Client: The target is ATP synthase subunit delta from Acidobacteriota: MAPGGNPAGRFKTEEYRIMSMAIASRYAQALADALGPKGDFGQMQKELEDFAGIWRESDDLRQVLVSPTIPVEQKRSVLDIVIQKLGLSLMAGNFLRVLLVNYRMPLLKEVMGAFHKAANDRLGIVEVQVSCAQDLMPEEKEALRKKFAELTGRIVEMKFRREEKLLGGIQARVGSTIYDGSAQGYLDRLRGQLMST

The starting nanobody, numbered sequentially along its chain, is: QVQLAETGGGLVQPGGARTLSCAASESITNFFSMGWYRQAPGKPRELVAEIIPYLKTKYGDSLKGRFTISRDNAANTVNLQMNNLAPEDTALYYCNALDIRRGRSEDYWGQGTQVTVSS

Modelled complex:
Amino acid sequence: MAPGGNPAGRFKTEEYRIMSMAIASRYAQALADALGPKGDFGQMQKELEDFAGIWRESDDLRQVLVSPTIPVEQKRSVLDIVIQKLGLSLMAGNFLRVLLVNYRMPLLKEVMGAFHKAANDRLGIVEVQVSCAQDLMPEEKEALRKKFAELTGRIVEMKFRREEKLLGGIQARVGSTIYDGSAQGYLDRLRGQLMST
Amino acid sequence: QVQLAETGGGLVQPGGARTLSCAASESITNFFSMGWYRQAPGKPRELVAEIIPYLKTKYGDSLKGRFTISRDNAANTVNLQMNNLAPEDTALYYCNALDIRRGRSEDYWGQGTQVTVSS
Repeated sequence: MAPGGNPAGRFKTEEYRIMSMAIASRYAQALADALGPKGDFGQMQKELEDFAGIWRESDDLRQVLVSPTIPVEQKRSVLDIVIQKLGLSLMAGNFLRVLLVNYRMPLLKEVMGAFHKAANDRLGIVEVQVSCAQDLMPEEKEALRKKFAELTGRIVEMKFRREEKLLGGIQARVGSTIYDGSAQGYLDRLRGQLMST
Repeated sequence: QVQLAETGGGLVQPGGARTLSCAASESITNFFSMGWYRQAPGKPRELVAEIIPYLKTKYGDSLKGRFTISRDNAANTVNLQMNNLAPEDTALYYCNALDIRRGRSEDYWGQGTQVTVSS
């Protein structure tokens, strides 16, 4: 089966996703550039998440800001009120206004995901995606974090996912590199290290 | 036309408590936010407390945790519990509702209820 379903509308699912991710990446990189090397990426992520929370929960806000029948000046007026009530910084508010006037508000989730990646790149944080057939104990998760921090020489952000199709193994992805260890030997070594401390 | 009606005001001794209630002519869930403001003589209207669903409630800086806002969907009211009242809390208290339906922001205000804390 082809990956993903048809999300909606007249476009092919994969082409729409690729276009949306490319557009979102451009906005995210522009925001990261505007913040600069000493910008507070964490604070920006928090501010965007505050707005995204309302975006996800308020049907009225979504209908207003994406409606083709509402003039952009009215949409901007509503957005400005929401920005004020959330106490967003000037830069966060301006970024949301740019998304609004360019008709990109529906891509907010993708833009935030791309910004997270851009922020990690600028901060030297490496994302490690771990797929495992079984849920890991907190001690096992921390041991893996330490191992990947040692392996990469970088600060790591761990993401864990249960994947039952892994026949008892662990698979970790770091960028384009995949680490696929033998299930029994790797787990035994990991457990031995945890027990020896 | 949305109508807001405040109740619960009156004269209070210092250190006392009051609960203000705001009833709306339509469901309070229709509004983007609801809140309480106050205006003392000769001063601008200031925020006391505001509820936006799904977010932490917001309070004015000078209230020192003495006030609590809540929504009662069953009674269709927004309530302000005020504790440890002092003379500086004397003001006309207004209920506010913000409606963003129809592509514009519209504020609705009640007529206000007076709270007077004896000096």

Consultant: Every structure and binding outcome here is computed rather than measured.

Client: The first step is S105V in CDR3, where the binder's Ser105 rests against the target's Ile81. Would predicted binding get stronger?

Consultant: Yes, it would. Val105 keeps Ile81 and also reaches the target's Ser77 and Val78. A branched, nonpolar side chain probably suits this largely hydrophobic helix face better than a hydroxyl does. This variant becomes the parent.

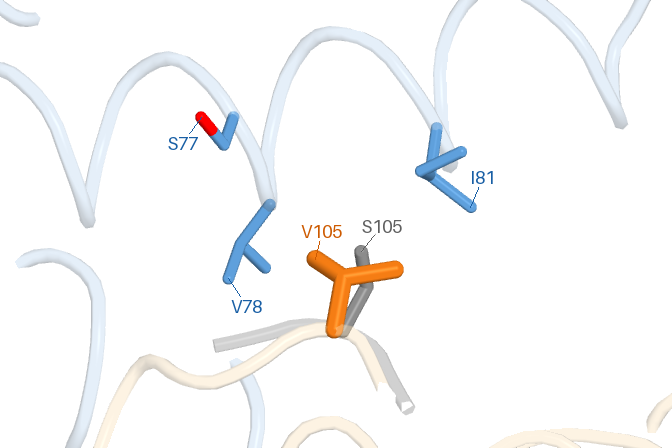
S105V beside the target's Ser77, Val78 and Ile81, with the old side chain gray, the new one orange and target residues blue. In every panel, a dashed line is a polar contact in that particular model; the text goes by what most predictions agree on, which may be fewer bonds.

Client: In CDR1, the binder's Ser33 only grazes the target's Lys85. Is the S33N variant predicted to bind less well than the parent?

Consultant: Yes, less well, so serine stays. Asn33 still just grazes Lys85. The contacts don't explain the loss, though the larger amide may be harder to accommodate.

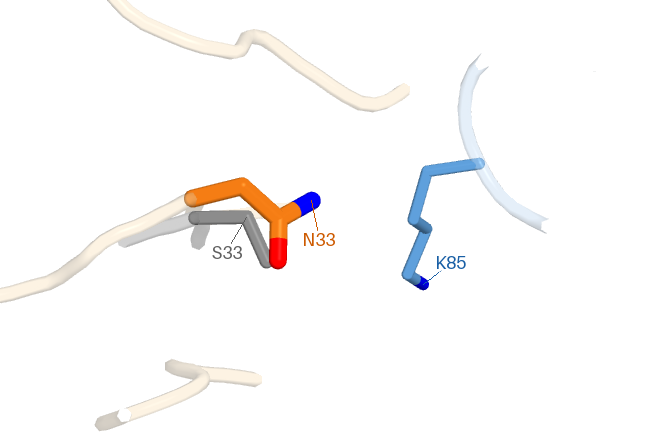
S33N with the target's Lys85.

Client: Its neighbor Phe32 lies against the target's Ile54 and Val82. How does F32N alter the modelled interaction?

Consultant: It is greatly diminished, and no reliable binding arrangement emerges. The ring probably anchors CDR1 on those hydrophobic side chains, which a small polar amide cannot cover. Phe32 stays.

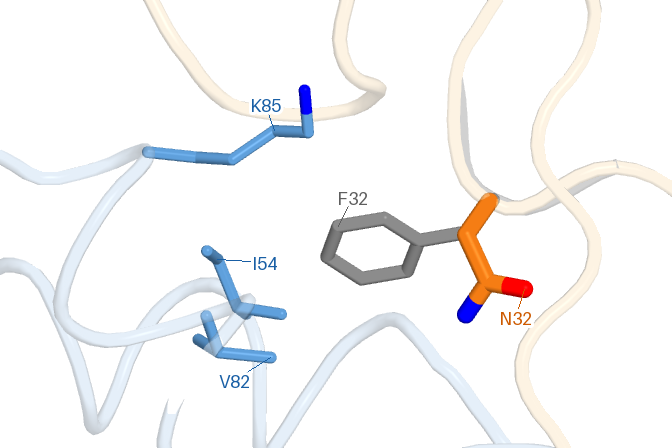
F32N laid onto the parent's pose, with the target's Ile54, Val82 and Lys85.

Client: Back to the binder's Ser33, at the fringe of the target's Lys85. Could S33Q weaken the interaction?

Consultant: Yes, it is predicted to, and is dropped. Gln33 forms a hydrogen bond to Lys85, but the binder's Glu50 stops packing against that lysine. The longer side chain may crowd an existing partner.

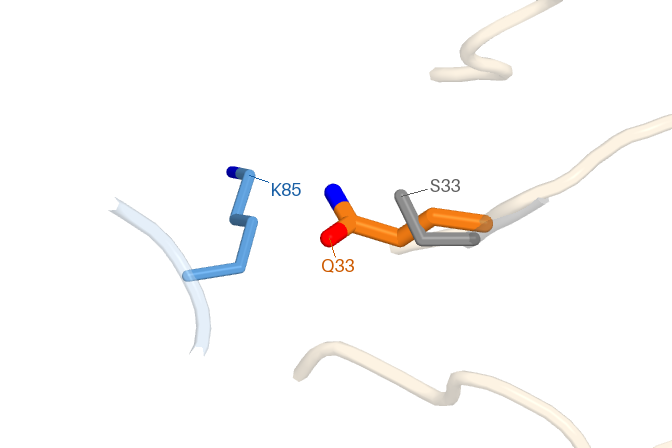
S33Q with the target's Lys85.

Client: S33E puts an acid in place of that same lightly touching serine. Gain, loss, or wash?

Consultant: A predicted loss, so serine remains. Glu33 lies against the target's Lys85 and forms a salt bridge with it. But the binder's Glu50 already pairs with that lysine, and fitting in another bulky polar group may cost more than it returns.

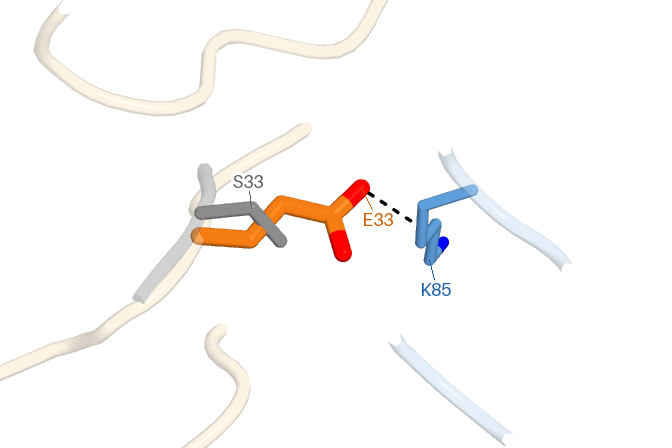
S33E with the target's Lys85.

Client: In CDR3, Arg102 merely brushes the target's Val64, Ile70 and Gln74. If the binder carried R102G, would predicted binding get stronger?

Consultant: Yes, and this becomes the parent. Gly102 brushes the same residues, so contacts don't account for the gain. Perhaps a long, charged side chain is a burden beside a mostly nonpolar patch where it has no acidic partner.

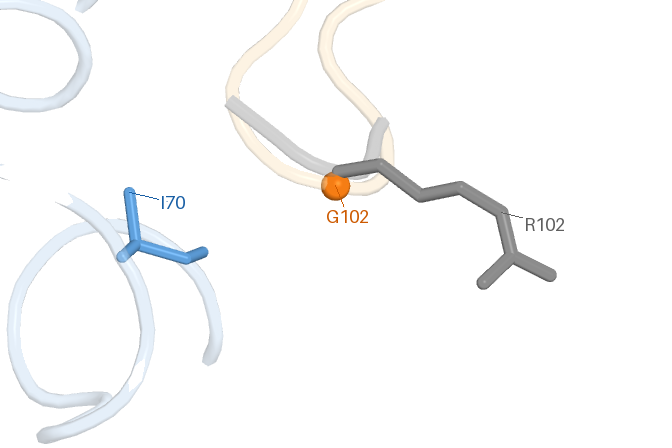
R102G with the target's Ile70.

Client: The binder's Tyr54, in CDR2, sits against the target's Glu57. Is the Y54Q variant predicted to bind less well?

Consultant: No, about as well. Gln54 also sits against Glu57, and the binder's Leu98 picks up the target's Ile81. The aromatic ring seems dispensable, but without a gain the parent keeps it.

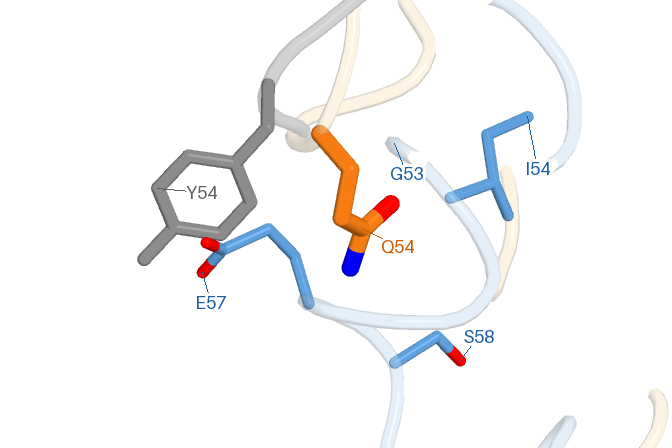
Y54Q with the target's Gly53, Ile54, Glu57 and Ser58.

Client: Also in CDR2, Lys58 hydrogen-bonds to the backbone of the target's Lys85. What does K58S do to the modelled interaction?

Consultant: It is diminished. The binder's new serine makes no lasting contact with the target, probably because it is too short to reach that backbone. Lys58 stays.

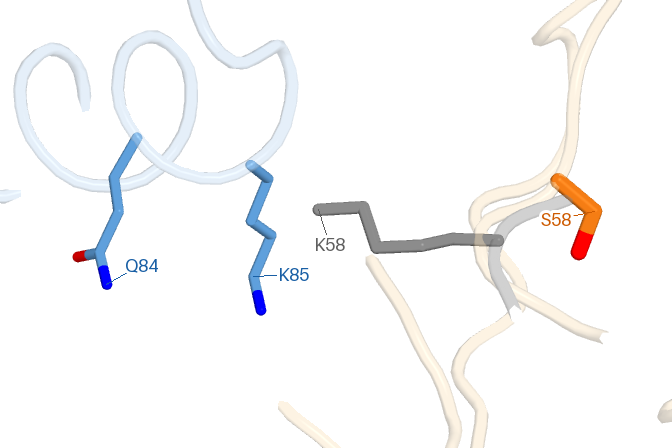
K58S with the target's Gln84 and Lys85.

Client: Could S33A, which removes the binder's hydroxyl near the target's Lys85, weaken the interaction?

Consultant: Unlikely; predicted binding stays similar, and the parent is unchanged. Ala33 has no consistent target contact. Since asparagine, glutamine and glutamate all fare worse, small size appears to matter more here than bonding to the lysine.

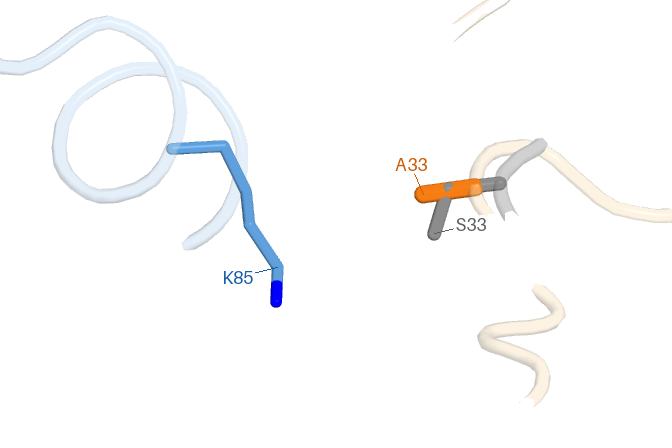
S33A with the target's Lys85.

Client: Pro53, in the binder's CDR2, makes no sustained contact with the target. Is P53L a gain, a loss, or a wash?

Consultant: A predicted gain, and it is carried forward. Leu53 settles against the target's Ile54, Glu57 and Ser58. The binder's Ser33 now packs against the target's Lys85, and its Leu55 against Glu57, although its Lys56 comes near the target's like-charged Lys46. Leucine probably covers unused surface, and losing proline may also let the loop adjust.

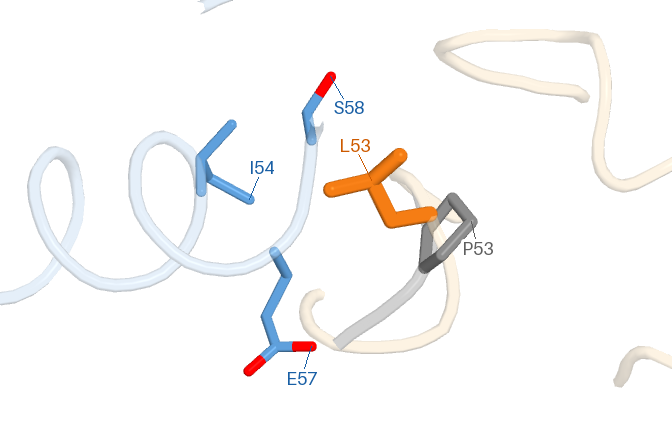
P53L with the target's Ile54, Glu57 and Ser58.

Client: The binder's Glu50, in CDR2, lies against the target's Lys85 and forms a salt bridge with it. Would E50P strengthen predicted binding?

Consultant: No, it would weaken it sharply, so Glu50 stays. Pro50 touches the target's Gln84 and Lys85, but the salt bridge is gone and the binder shifts. Its Leu47, Tyr54 and Val105 pick up the target's Gln84, Ser58 and Gln74 respectively, while its Leu53 leaves Ile54 and Glu57. Both the lost charge and proline's backbone constraint could contribute, and this step cannot separate them.

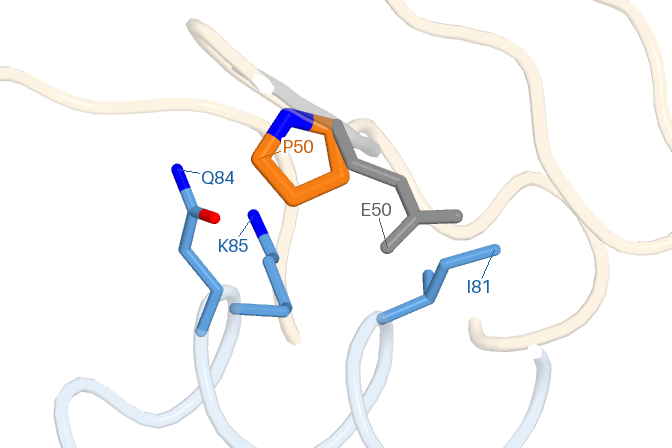
E50P with the parent laid onto the new pose, showing the target's Ile81, Gln84 and Lys85.

Client: In CDR3, Arg104 just skims the target's Val78. Is the R104F variant predicted to bind less well than the parent?

Consultant: No, about as well, and it is not adopted. Phe104 only skims the target's Gln74, and the binder's Lys56 is no longer near the target's Lys46. Position 104 seems too peripheral for a ring to find useful packing.

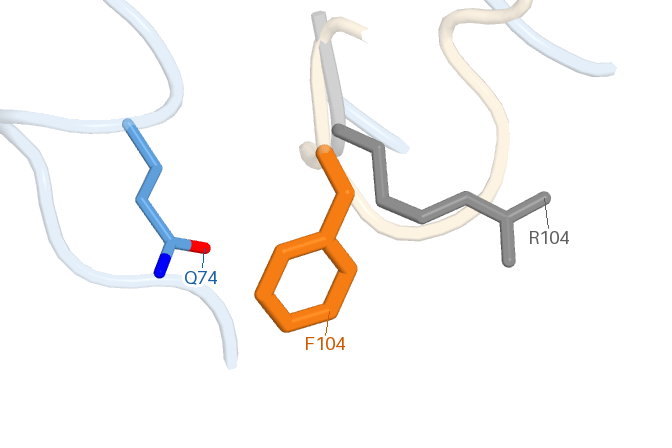
R104F with the target's Gln74.

Client: The binder's Leu98, also in CDR3, leans on the target's Lys85. How does L98V alter the modelled interaction?

Consultant: It leaves it essentially unaltered, so Leu98 remains. Val98 still leans on Lys85. Lysine has a long hydrocarbon stem, and either nonpolar side chain can apparently sit against it.

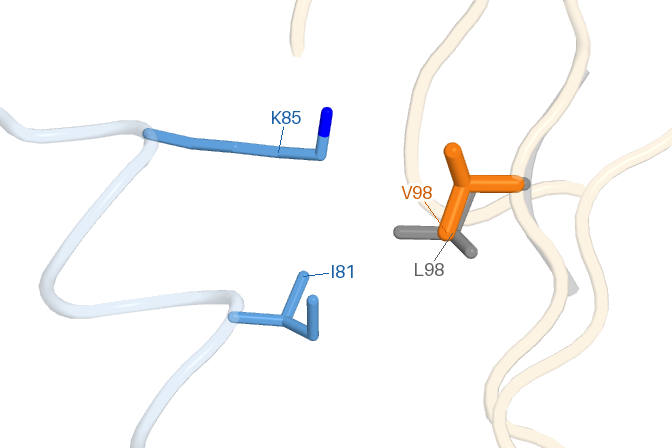
L98V with the target's Ile81 and Lys85.

Client: In CDR2, Leu55 contacts the target's Ile54 and Glu57. Could L55V weaken the interaction?

Consultant: Unlikely; predicted binding stays similar, and leucine is kept. Val55 loses Ile54 and only grazes Glu57, while the binder's Lys56 is no longer close to the target's Lys46. Either the lost packing matters little or reduced repulsion offsets it.

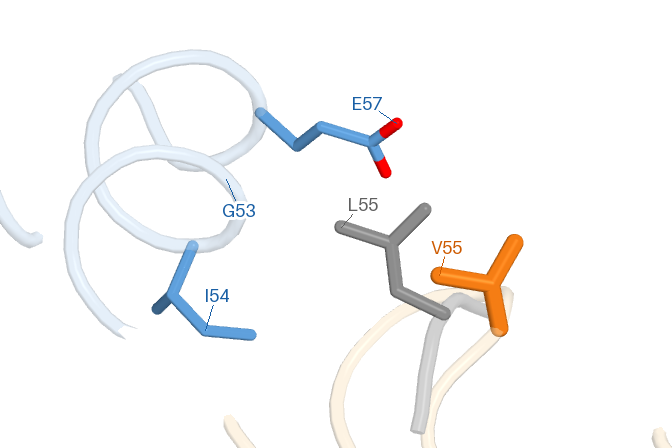
L55V with the target's Gly53, Ile54 and Glu57.

Client: The binder's Ile100, in CDR3, nestles against the target's Asp60, Leu61 and Val78. Is I100F a gain, a loss, or a wash?

Consultant: A predicted loss, so Ile100 stays. Phe100 keeps Val78 but trades Asp60 and Leu61 for Ile81 and Val82. The binder's Asp99 comes near the target's like-charged Asp60, its Val105 loses Ser77, and its Ser33 stops packing against Lys85. The ring is probably too bulky for isoleucine's niche and unsettles its neighbors.

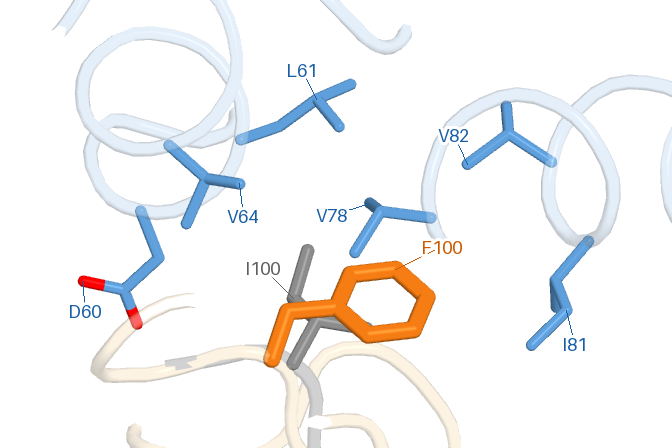
I100F with the target's Asp60, Leu61, Val64, Val78, Ile81 and Val82.

Client: Return to Leu55, against the target's Ile54 and Glu57. If the binder carried L55T, would predicted binding get stronger?

Consultant: No, it would stay about the same, leaving the parent in place. Like valine, Thr55 only grazes Glu57, and the binder's Lys56 again parts from the target's Lys46. Polar and nonpolar replacements fare alike, suggesting that this position demands little.

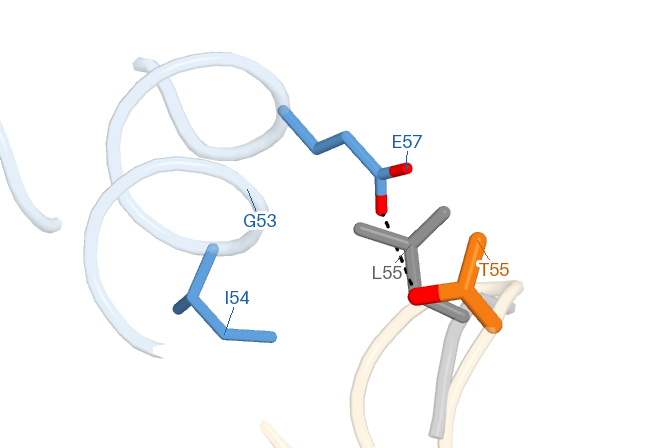
L55T with the target's Gly53, Ile54 and Glu57.

Client: The binder's Gly102 lightly touches the target's Val64, Ile70 and Gln74. Is the G102N variant predicted to bind less well?

Consultant: No, just as well, and glycine is retained. Asn102 makes the same faint contacts. This suggests the earlier gain comes from removing arginine rather than from glycine's particular flexibility.

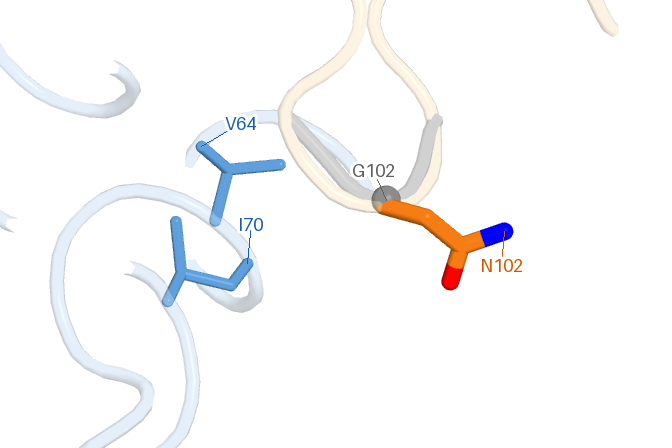
G102N with the target's Val64 and Ile70.

Client: Which design is best overall?

Consultant: The one carrying S105V, R102G and P53L. It is predicted to bind far better than the starting nanobody, though confidence in its modelled interface is only moderate. Its sequence is: QVQLAETGGGLVQPGGARTLSCAASESITNFFSMGWYRQAPGKPRELVAEIILYLKTKYGDSLKGRFTISRDNAANTVNLQMNNLAPEDTALYYCNALDIRGGRVEDYWGQGTQVTVSS

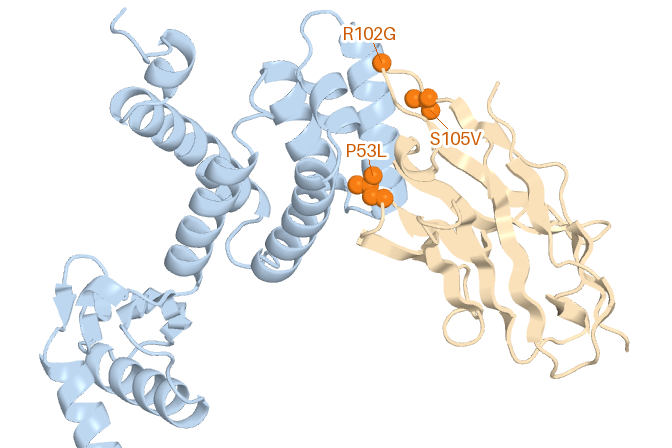
The final complex, with the target pale blue, the binder pale orange and side chains that differ from the start as orange spheres.

Client: What does this target want from a binder?

Consultant: The predictions favor well-fitted nonpolar side chains on its helices. That means the binder's Phe32 against the target's Ile54 and Val82, Leu53 against Ile54, Glu57 and Ser58, Ile100 against Asp60, Leu61 and Val78, and Val105 against Ser77, Val78 and Ile81.

Around the target's Lys85, they favor keeping the binder's Glu50 for the salt bridge, Lys58 for its reach to the backbone, and a small serine or alanine at 33. Binder position 102 does better with glycine or asparagine than with arginine, while 54, 55, 98 and 104 tolerate the substitutions tried.

They disfavor a small polar residue at binder position 32, proline at 50, a short side chain at 58 and an aromatic ring at 100. They also disfavor larger polar residues at 33, even those that add a hydrogen bond or salt bridge.